The binder, an antibody Fv, covered the exposed face of several β-strands in the bacterial iron-sulfur cluster assembly protein CyaY, together with their connecting loops and a neighboring helix. No experiment contributed here: structures and binding effects alike were predicted by computation.

Target sequence: MMWPLAKVKFMSEAQFHEQVDDLFLQVEEILDEAESDIDYVNTSGLLTISCENASQIILSRQPPLSQVWLACLAGGLHFEQQQGSWRLTTDKSQTLGQCLAQALQAQAQERFDCSALDVLPA

Starting Fv: VH: EVQLVESGGGLVQPDGSLRLSCAVSGYSGSFYVIQNWIRQAPGKGLEWVASVFNLGGTSYNPSVKGRITISRDDSKNTFYLQMNSLRAEDTAVYYCARAEYDPDGHPVIVWGQGTLVTVSS VL: DIQLTQSPSSLSASVGDRVTITCRASQSVSSKYFAVLNWYQQKPGKAPKLLIYAASTLASGVPSRFSGSGSGTDFTLTISSLQPEDFATYYCQQYYSLPLTFGQGTKVEIK

Structure prediction before any mutation:
Amino acid sequence: MMWPLAKVKFMSEAQFHEQVDDLFLQVEEILDEAESDIDYVNTSGLLTISCENASQIILSRQPPLSQVWLACLAGGLHFEQQQGSWRLTTDKSQTLGQCLAQALQAQAQERFDCSALDVLPA
Amino acid sequence: EVQLVESGGGLVQPDGSLRLSCAVSGYSGSFYVIQNWIRQAPGKGLEWVASVFNLGGTSYNPSVKGRITISRDDSKNTFYLQMNSLRAEDTAVYYCARAEYDPDGHPVIVWGQGTLVTVSS
Amino acid sequence: DIQLTQSPSSLSASVGDRVTITCRASQSVSSKYFAVLNWYQQKPGKAPKLLIYAASTLASGVPSRFSGSGSGTDFTLTISSLQPEDFATYYCQQYYSLPLTFGQGTKVEIK
């Protein structure tokens, strides 16, 4: 009989918010290197990215589900932590970094290396 | 029950100006909202005109650059299309449309009924 | 800018026929997890109505005879058994990038 080692711990709401705060800071650091004119606003629970053409990408948090949500022109995507990274709930082979890079490519017409987002901070 | 109602269409002379309004009613709760104007010339297809985003940023079809301004008034839950230097080719039915995501990430797109703008003679 | 080309521009068909409309994008409008293409139905004098989003997902309240497929640059709307109320013009629309663009439309006439 084989039971997978359970991901036992529901993160406290405070721990969840701390991890998402760190994630948003990493996204801001990536965007600070942008060649195109990208702005962002980090306010209570949301990171709003405004591309040069004014289109938006919004990262939000859903504490009851321990999820980060990404809304972009192309869709609303949901991510949960799995094995040290934020993974798309509908396809665990896709990470938050991969999806954000695709949204930025489409909306900002600029390639970003978002691979740092695929490793949860220590 | 989000609903959109356009108003302000009518007959206007070339080089004239017109302001369209889109009154939004109902509550959505969505944090990702795009409010749009889309037009359709008589017998022709659909053309995106302009969008306004959550933080008030705006984007325009290059075909209307410099003559058309989208704006909004959150206190009235209304967004607008200001059209200047109107030409015959601006004759169309103008639709407002609101796109958002529901809590499951599915798009919800609501259209108004359309308002006719005629630029003539 | 992403151009969308629909085929055919118009068609006539009988009630019960299977109807297929194609939409070709000038560049890819797909991601690995979904395609960012809508299909709309528009009847004369009315606003467009969303039929299909994400290339293949049926919008709420839309009859199951409508289906969408495709990825990348090539997309298809299918009506499995055409009904009299399906007389309309159909548009594809990409929402991958700005400017948002529509196909030129396909007019479906019932014989």
């Amino acid at each position: 009989m084989m039971w997978p080692l359970a991901k036992v711990k529901f993160m406290s709401e405070a721990q969840f918010h701390e991890q998402v705060d760190d994630l948003f800071l990493q996204v801001e650091e990536i965007l600070d290197e942008a060649e195109s004119d990208i702005d962002y606003v980090n306010t209570s629970g949301l990171l709003t990215i405004s591309c040069e053409n004014a289109s938006q990408i919004i990262l939000s948090r859903q504490p009851p589900l321990s999820q980060v949500w990404l809304a972009c022109l192309a869709g609303g995507l949901h991510f949960e932590q799995q094995q040290g990274s934020w993974r798309l709930t509908t396809d665990k082979s896709q990470t938050l970094g991969q999806c954000l890079a695709q949204a930025l490519q489409a909306q900002a017409q600029e390639r970003f290396d978002c691979s740092a987002l695929d490793v949860l901070p220590a | 029950e989000v609903q959109l109602v356009e108003s302000g269409g009518g007959l206007v002379q070339p080089d004239g100006s017109l302001r369209l309004s889109c009154a939004v009613s109902g509550y959505s709760g969505s944090f990702y909202v795009i409010q749009n104007w889309i037009r359709q010339a008589p017998g022709k297809g659909l053309e995106w005109v302009a969008s306004v985003f959550n933080l008030g940023g705006t984007s325009y079809n290059p075909s209307v650059k410099g003559r058309i301004t989208i704006s909004r008034d959150d206190s009235k839950n209304t967004f607008y299309l200001q059209m200047n230097s109107l030409r015959a080719e601006d004759t169309a039915v103008y639709y407002c449309a609101r796109a958002e995501y529901d809590p499951d990430g599915h798009p919800v797109i609501v259209w108004g009924q359309g308002t006719l703008v005629t630029v003539s003679s | 800018d992403i151009q969308l080309t629909q085929s055919p521009s118009s068609l006539s068909a009988s009630v019960g026929d299977r109807v297929t409309i194609t939409c070709r994008a000038s560049q890819s409008v797909s991601s690995k997890y979904f395609a960012v293409l809508n299909w709309y139905q528009q009847k004369p004098g009315k606003a467009p109505k969303l039929l299909i989003y994400a290339a293949s997902t049926l919008a709420s309240g839309v009859p199951s005879r409508f289906s969408g497929s495709g990825s990348g640059t090539d997309f298809t709307l299918t009506i499995s058994s055409l009904q009299p109320e399906d007389f309309a013009t159909y548009y594809c629309q990409q929402y991958y990038s700005l400017p948002l663009t529509f196909g030129q439309g396909t007019k479906v006439e019932i014989k």

Numbering is sequential along each chain. Binder residues are labelled VH or VL, and unlabelled residues belong to the target. VH lay over the strands around Gln56, Ile58 and Ala71, while VL reached from the loop at Leu73 and Ala74 to the helix bearing Cys99 and Gln102. Each variant was compared with the template, the best design up to that point.

## Variant 1

The replacements were VH leucine 55 to asparagine, VH glycine 57 to phenylalanine and VL tyrosine 33 to methionine. In CDR-H2, the leucine had rested on Thr48 and the glycine had grazed Ala54. The CDR-L1 tyrosine had touched Leu77, Leu88, Gln94 and Cys99 and hydrogen-bonded to Gln102.

The variant came out far behind in the prediction. VH Asn55 bonded to Gln56 and VH Phe57 met Ser50 and Ala54, but these contacts may not have repaid the loss of packing on Thr48. VL Met33 also gave up Leu88 and the Gln102 bond.

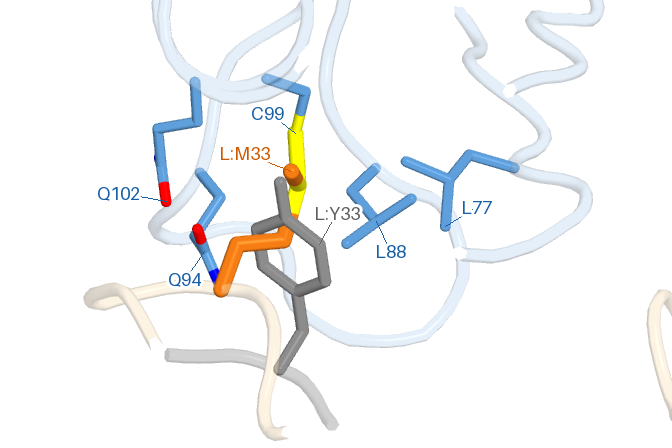
VL tyrosine 33 to methionine near Leu77, Cys99 and Gln102, with the old side chain gray, the new one orange and target residues blue. Here and below, any dashes link polar atoms that lie close in one sampled model; the discussion ignores those that don't recur across predictions.

## Variant 2

VH proline 103 to isoleucine was combined with VL tyrosine 95 to threonine and VL leucine 98 to aspartate. The CDR-H3 proline had skirted Trp69 and His78, while the two CDR-L3 residues had covered Ala74 and Leu73, respectively.

By the model, binding was much less likely, and no reliable complex emerged. A carboxylate beside nonpolar Leu73 was one plausible cause.

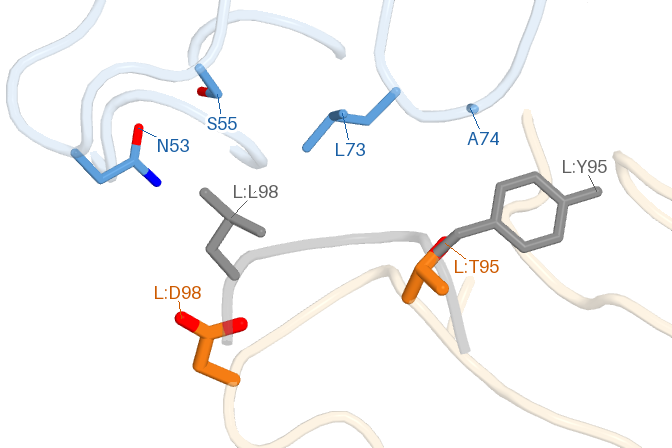
VL tyrosine 95 to threonine and VL leucine 98 to aspartate near Leu73 and Ala74.

## Variant 3

VL tyrosine 33 to arginine altered the residue spanning Leu77 and the helix, and VL leucine 98 to glycine removed a side chain from Leu73.

The pair was predicted to be severely damaging, leaving the Fv's position uncertain. Charge near Leu77, lost cover on Leu73, or both could have been responsible.

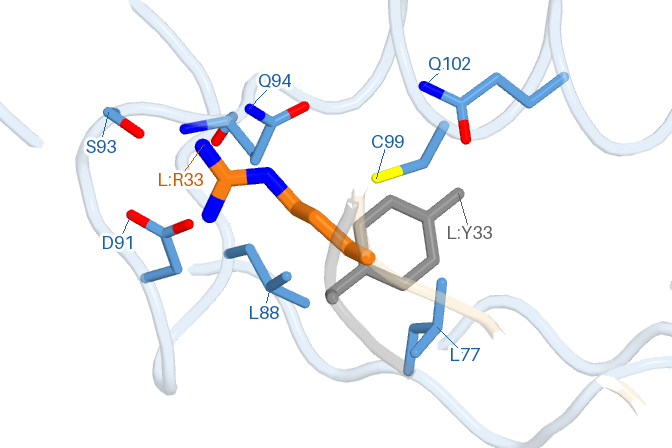
VL tyrosine 33 to arginine, superimposed on the template complex near Leu77, Cys99 and Gln102.

## Variant 4

This variant carried VH phenylalanine 53 to tyrosine, VH tyrosine 101 to tryptophan and VL leucine 98 to valine. The phenylalanine had lain along Ala54, Ser55 and Gln56, and the leucine against Leu73. The CDR-H3 tyrosine had touched Ala71 and hydrogen-bonded to the backbone of Cys72, Leu73 and Gly75.

Predicted binding was far weaker. VH Tyr53 kept the old contacts, but VH Trp101 retained only the Cys72 bond, and VL Val98 met Asn53 instead of Leu73. The bulkier indole probably fitted the target's turn poorly.

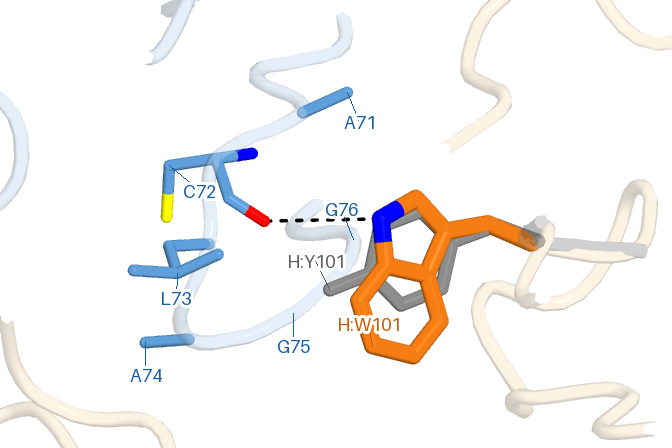
VH tyrosine 101 to tryptophan beside the stretch from Ala71 to Gly76.

## Variant 5

VH tyrosine 32 to arginine was paired with VH aspartate 104 to glycine. The CDR-H1 tyrosine had packed against Ile58, Ala71 and Cys72 and bonded to the backbone of Gln56 and Leu73. The aspartate had only brushed His78.

The prediction put this variant far behind and offered no dependable placement. A flexible, charged arginine was probably a poor substitute for a ring that both covered nonpolar surface and positioned a hydroxyl.

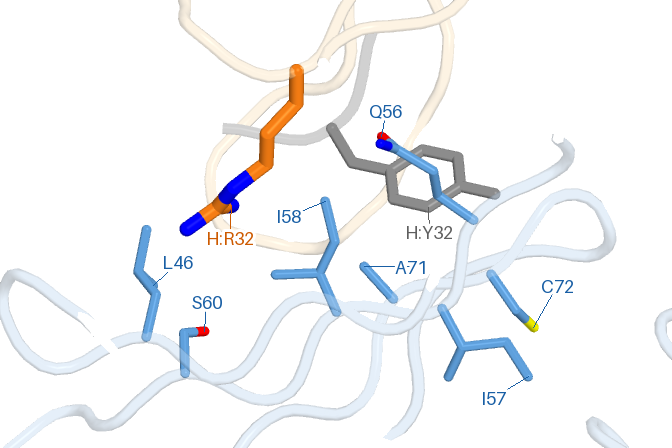
VH tyrosine 32 to arginine among Gln56, Ile58, Ala71 and Cys72.

## Variant 6

Here the replacements were VH phenylalanine 53 to serine, VL serine 31 to asparagine and VL tyrosine 33 to phenylalanine. The VH ring had covered Ala54 through Gln56. The VL serine had grazed Gln102, to which the tyrosine had bonded.

The model judged binding far less likely and could not place the Fv convincingly. Removing the VH ring may have mattered, although the VL changes could not be excluded.

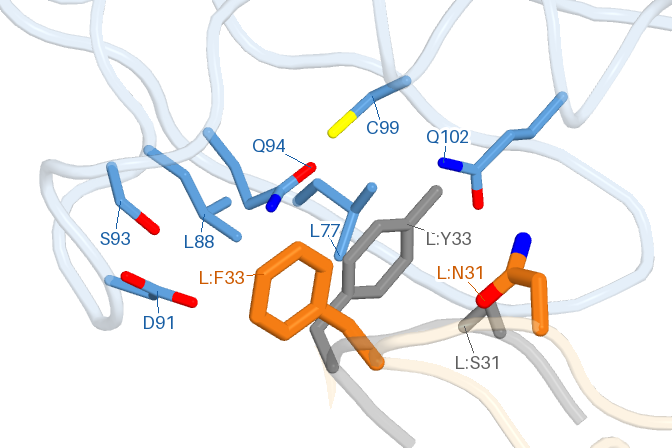
VL tyrosine 33 to phenylalanine and VL serine 31 to asparagine, overlaid on the template complex near Leu77 and Gln102.

## Variant 7

VH asparagine 54 to aspartate and VH leucine 55 to isoleucine changed two residues whose backbones had bonded to Gln56. VL valine 36 to serine changed one that had rested on Ala74.

Much weaker binding was predicted. VH Asp54 kept its bond, whereas VH Ile55 lost its own but still touched Thr48. VL Ser36 scarcely reached Ala74, and VH Tyr101 left Ala71. Several small losses may have added up.

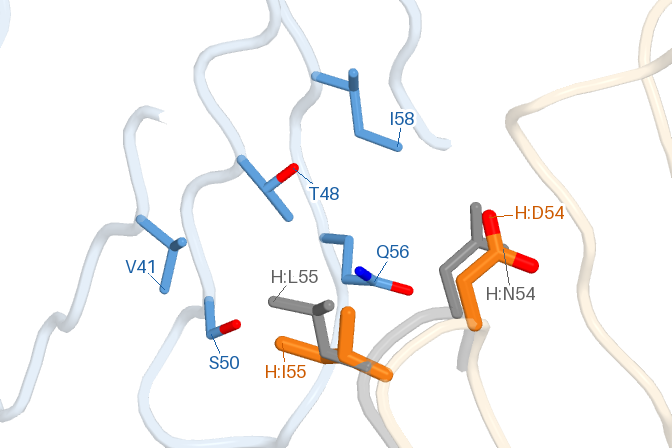
VH leucine 55 to isoleucine and VH asparagine 54 to aspartate near Thr48 and Gln56.

## Variant 8

VH leucine 55 to tyrosine, VH serine 59 to asparagine and VL tyrosine 33 to isoleucine were introduced together. The old residues had, respectively, touched Thr48, bonded to the Asn53 backbone and bridged Leu77 and the helix.

This combination was predicted to be highly damaging. VH Tyr55 lay on Gln56 and Ile58 instead of Thr48, and VH Asn59 lacked the Asn53 bond. VL Ile33 held the helix but not Leu77 or Leu88. The disturbed CDR-H2 contacts were a likely contributor.

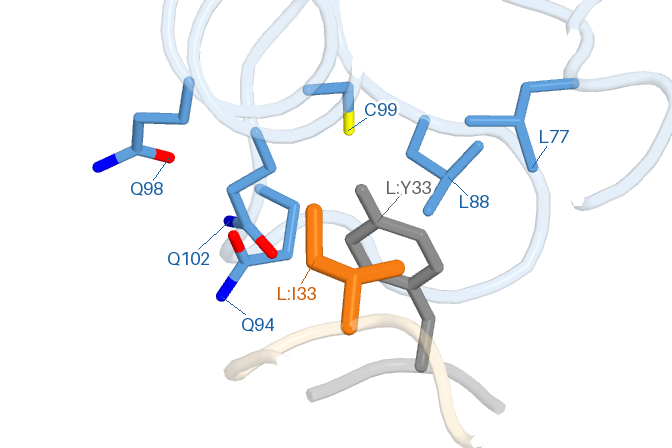
VL tyrosine 33 to isoleucine near Leu77, Gln94, Cys99 and Gln102.

## Variant 9

VH phenylalanine 31 to leucine accompanied VL serine 97 to asparagine. The ring had covered Ile58, Ser60 and Ala71, while the serine had lain at the margin near Leu73 and Ala106.

The pair was predicted to be tolerated, with essentially no change, and was not carried forward. VH Leu31 touched Leu46 instead, and VL Asn97 bonded to Asn53 and the Ala106 backbone. The new bonds may have offset lost packing.

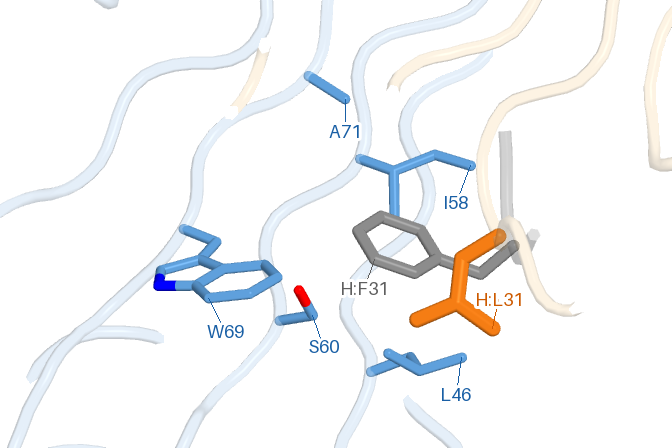
VH phenylalanine 31 to leucine near Leu46, Ile58, Ser60 and Ala71.

## Variant 10

The replacements were VH phenylalanine 53 to glutamine, VH glycine 105 to asparagine and VL tyrosine 33 to phenylalanine. The old residues had lain on Ala54 through Gln56, at the edge of Gly76 and His78, and between Leu77 and the helix, respectively.

The variant fell far behind in the prediction, without a credible bound arrangement. Like variant 6, it lacked both the VH ring and the VL hydroxyl, so their effects could not be separated.

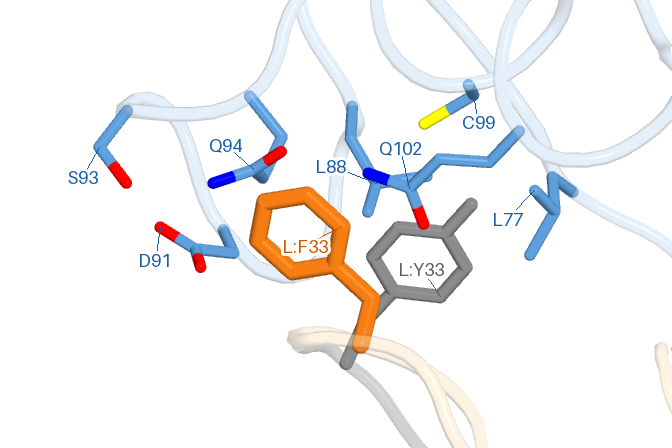
VL tyrosine 33 to phenylalanine, superimposed on the template complex near Leu77, Gln94 and Gln102.

## Variant 11

VL lysine 32 to serine was combined with VL tyrosine 95 to arginine. The lysine had made only glancing contact with Ser93 and Gln94, and the tyrosine had packed on Ala74.

This variant was predicted to bind more tightly and became the template. VL Ser32 hydrogen-bonded to Gln94 and Gln102, and VL Arg95 to the Leu73 backbone. VH Pro103 gained a backbone bond to His78, while VH Leu55 lost its bond to Gln56. Well-placed polar groups probably helped, though neither replacement was tested alone.

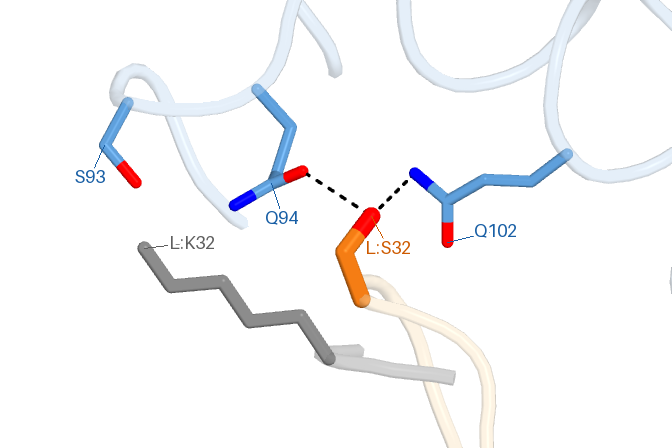
VL lysine 32 to serine beside Ser93, Gln94 and Gln102.

## Variant 12

The new template received VH phenylalanine 53 to threonine and VL leucine 98 to glutamate. The phenylalanine had covered Ala54 through Gln56, and the leucine had touched Asn53 and Leu73.

Binding became far less likely, by the model, and no trustworthy complex was obtained. Both replacements put polar groups where hydrophobic ones had packed, which probably suited neither site.

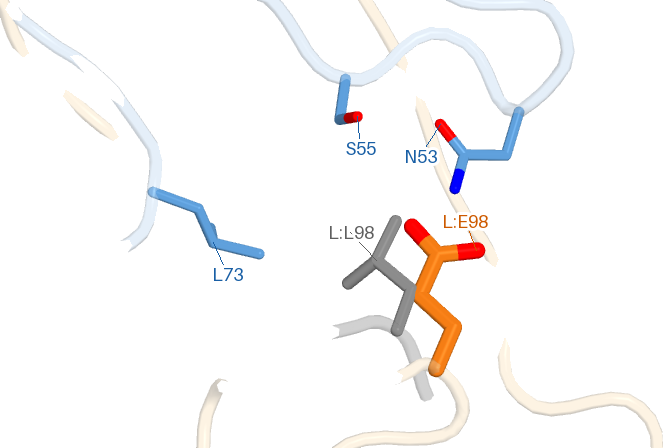
VL leucine 98 to glutamate, overlaid on the template complex near Asn53, Ser55 and Leu73.

## Variant 13

VH phenylalanine 53 to tyrosine, VL tyrosine 33 to valine and VL serine 97 to asparagine were made together. In this template, the phenylalanine still covered Ala54 through Gln56, the tyrosine packed on just Leu77 and Cys99, and the serine remained peripheral.

The set was predicted to be advantageous, and all three replacements entered the template. VH Tyr53 preserved the ring's contacts, and VL Asn97 stayed marginal. VL Val33 met Gln94 and Cys99 and bonded to Gln102 through its backbone, while neighboring VL Phe34 gained Gln102 and Ala103. CDR-L1 may have settled closer to the helix. Similar isoleucine contacts had accompanied a large predicted loss in variant 8, so any benefit probably depended on the other residues present.

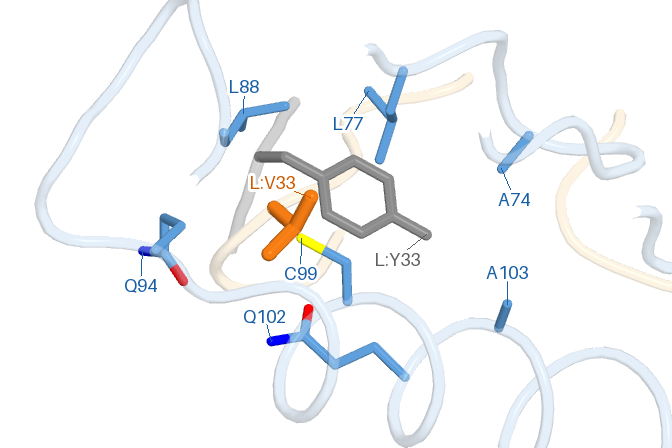
VL tyrosine 33 to valine near Leu77, Gln94, Cys99, Gln102 and Ala103.

## Variant 14

VH leucine 55 to aspartate and VH glycine 105 to aspartate added two negative charges. The leucine had packed on Val41 and Thr48, and the glycine had brushed Gly76 and His78.

The variant was predicted to bind much more weakly. VH Asp55 traded its packing for a bond to Gln56, and VH Asp105 made little contact. VH Tyr32 also lost both bonds to the target backbone, suggesting that the disturbance had spread.

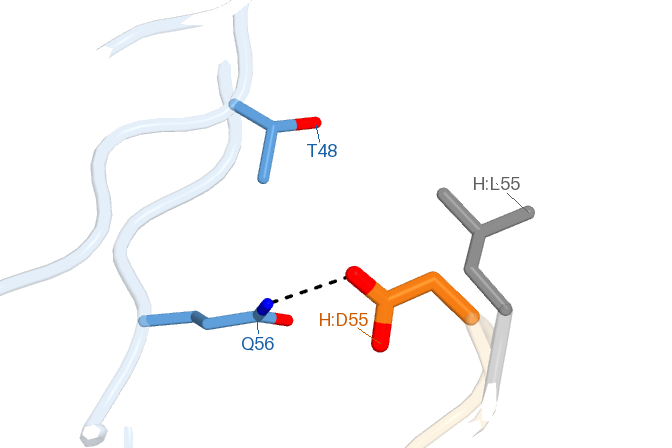
VH leucine 55 to aspartate near Thr48 and Gln56, with the template binder overlaid on the variant complex.

## Variant 15

The replacements were VH tyrosine 32 to phenylalanine, VH tyrosine 53 to asparagine and VH glycine 105 to aspartate. The first tyrosine had bonded to the Gln56 and Leu73 backbone, the second had covered Ala54 through Gln56, and the glycine had bordered His78.

The variant came out behind in the prediction. Lacking a hydroxyl, VH Phe32 lost both bonds and touched only Ala71. VH Asn53 bonded to Gln56, while VH Asp105 found no stable partner. Reduced packing and the missing hydroxyl were the likely costs.

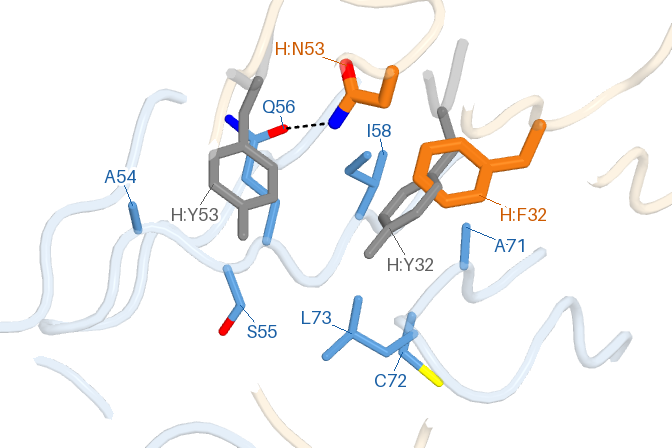
VH tyrosine 32 to phenylalanine and VH tyrosine 53 to asparagine near Ala54, Gln56, Ala71 and Leu73.

## The resulting design and its site

Variant 13 was the best overall, with a confidently modelled interface and tighter predicted binding than the starting Fv. It carried VH Tyr53 and VL Ser32, Val33, Arg95 and Asn97.

Final Fv: VH: EVQLVESGGGLVQPDGSLRLSCAVSGYSGSFYVIQNWIRQAPGKGLEWVASVYNLGGTSYNPSVKGRITISRDDSKNTFYLQMNSLRAEDTAVYYCARAEYDPDGHPVIVWGQGTLVTVSS VL: DIQLTQSPSSLSASVGDRVTITCRASQSVSSSVFAVLNWYQQKPGKAPKLLIYAASTLASGVPSRFSGSGSGTDFTLTISSLQPEDFATYYCQQRYNLPLTFGQGTKVEIK

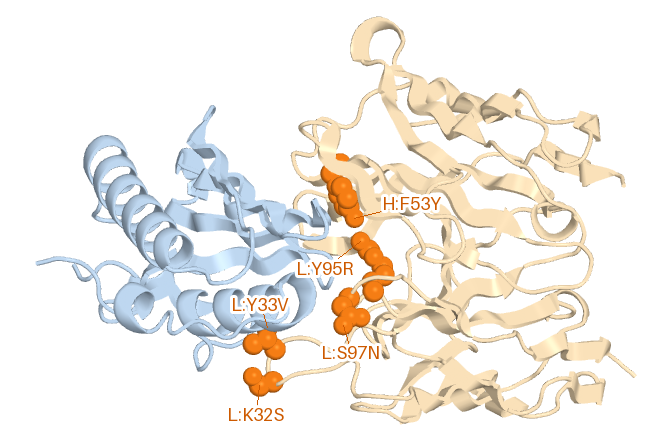
The final complex, with the target pale blue, the binder pale orange and side chains that differ from the start as orange spheres.

Because replacements were always grouped, preferences at single positions remained inferences. The predictions favored tyrosines at VH 32 and 101, whose rings could pack around Ala71 while bonding to exposed target backbone. They also favored an aromatic ring at VH 53 over Ala54 through Gln56, and leucines at VH 55 and VL 98, against Thr48 and Leu73. At the helix, the favored design placed small side chains at VL 32 and 33, hydrogen bonds on Gln102 and the ring of VL Phe34 across Leu77 and Ala103.

The predictions argued against replacing either of those VH tyrosines, putting a nonaromatic polar residue at VH 53, or exchanging either leucine, particularly for an acidic residue. They favored adding hydrogen bonds around the site while keeping its nonpolar packing intact.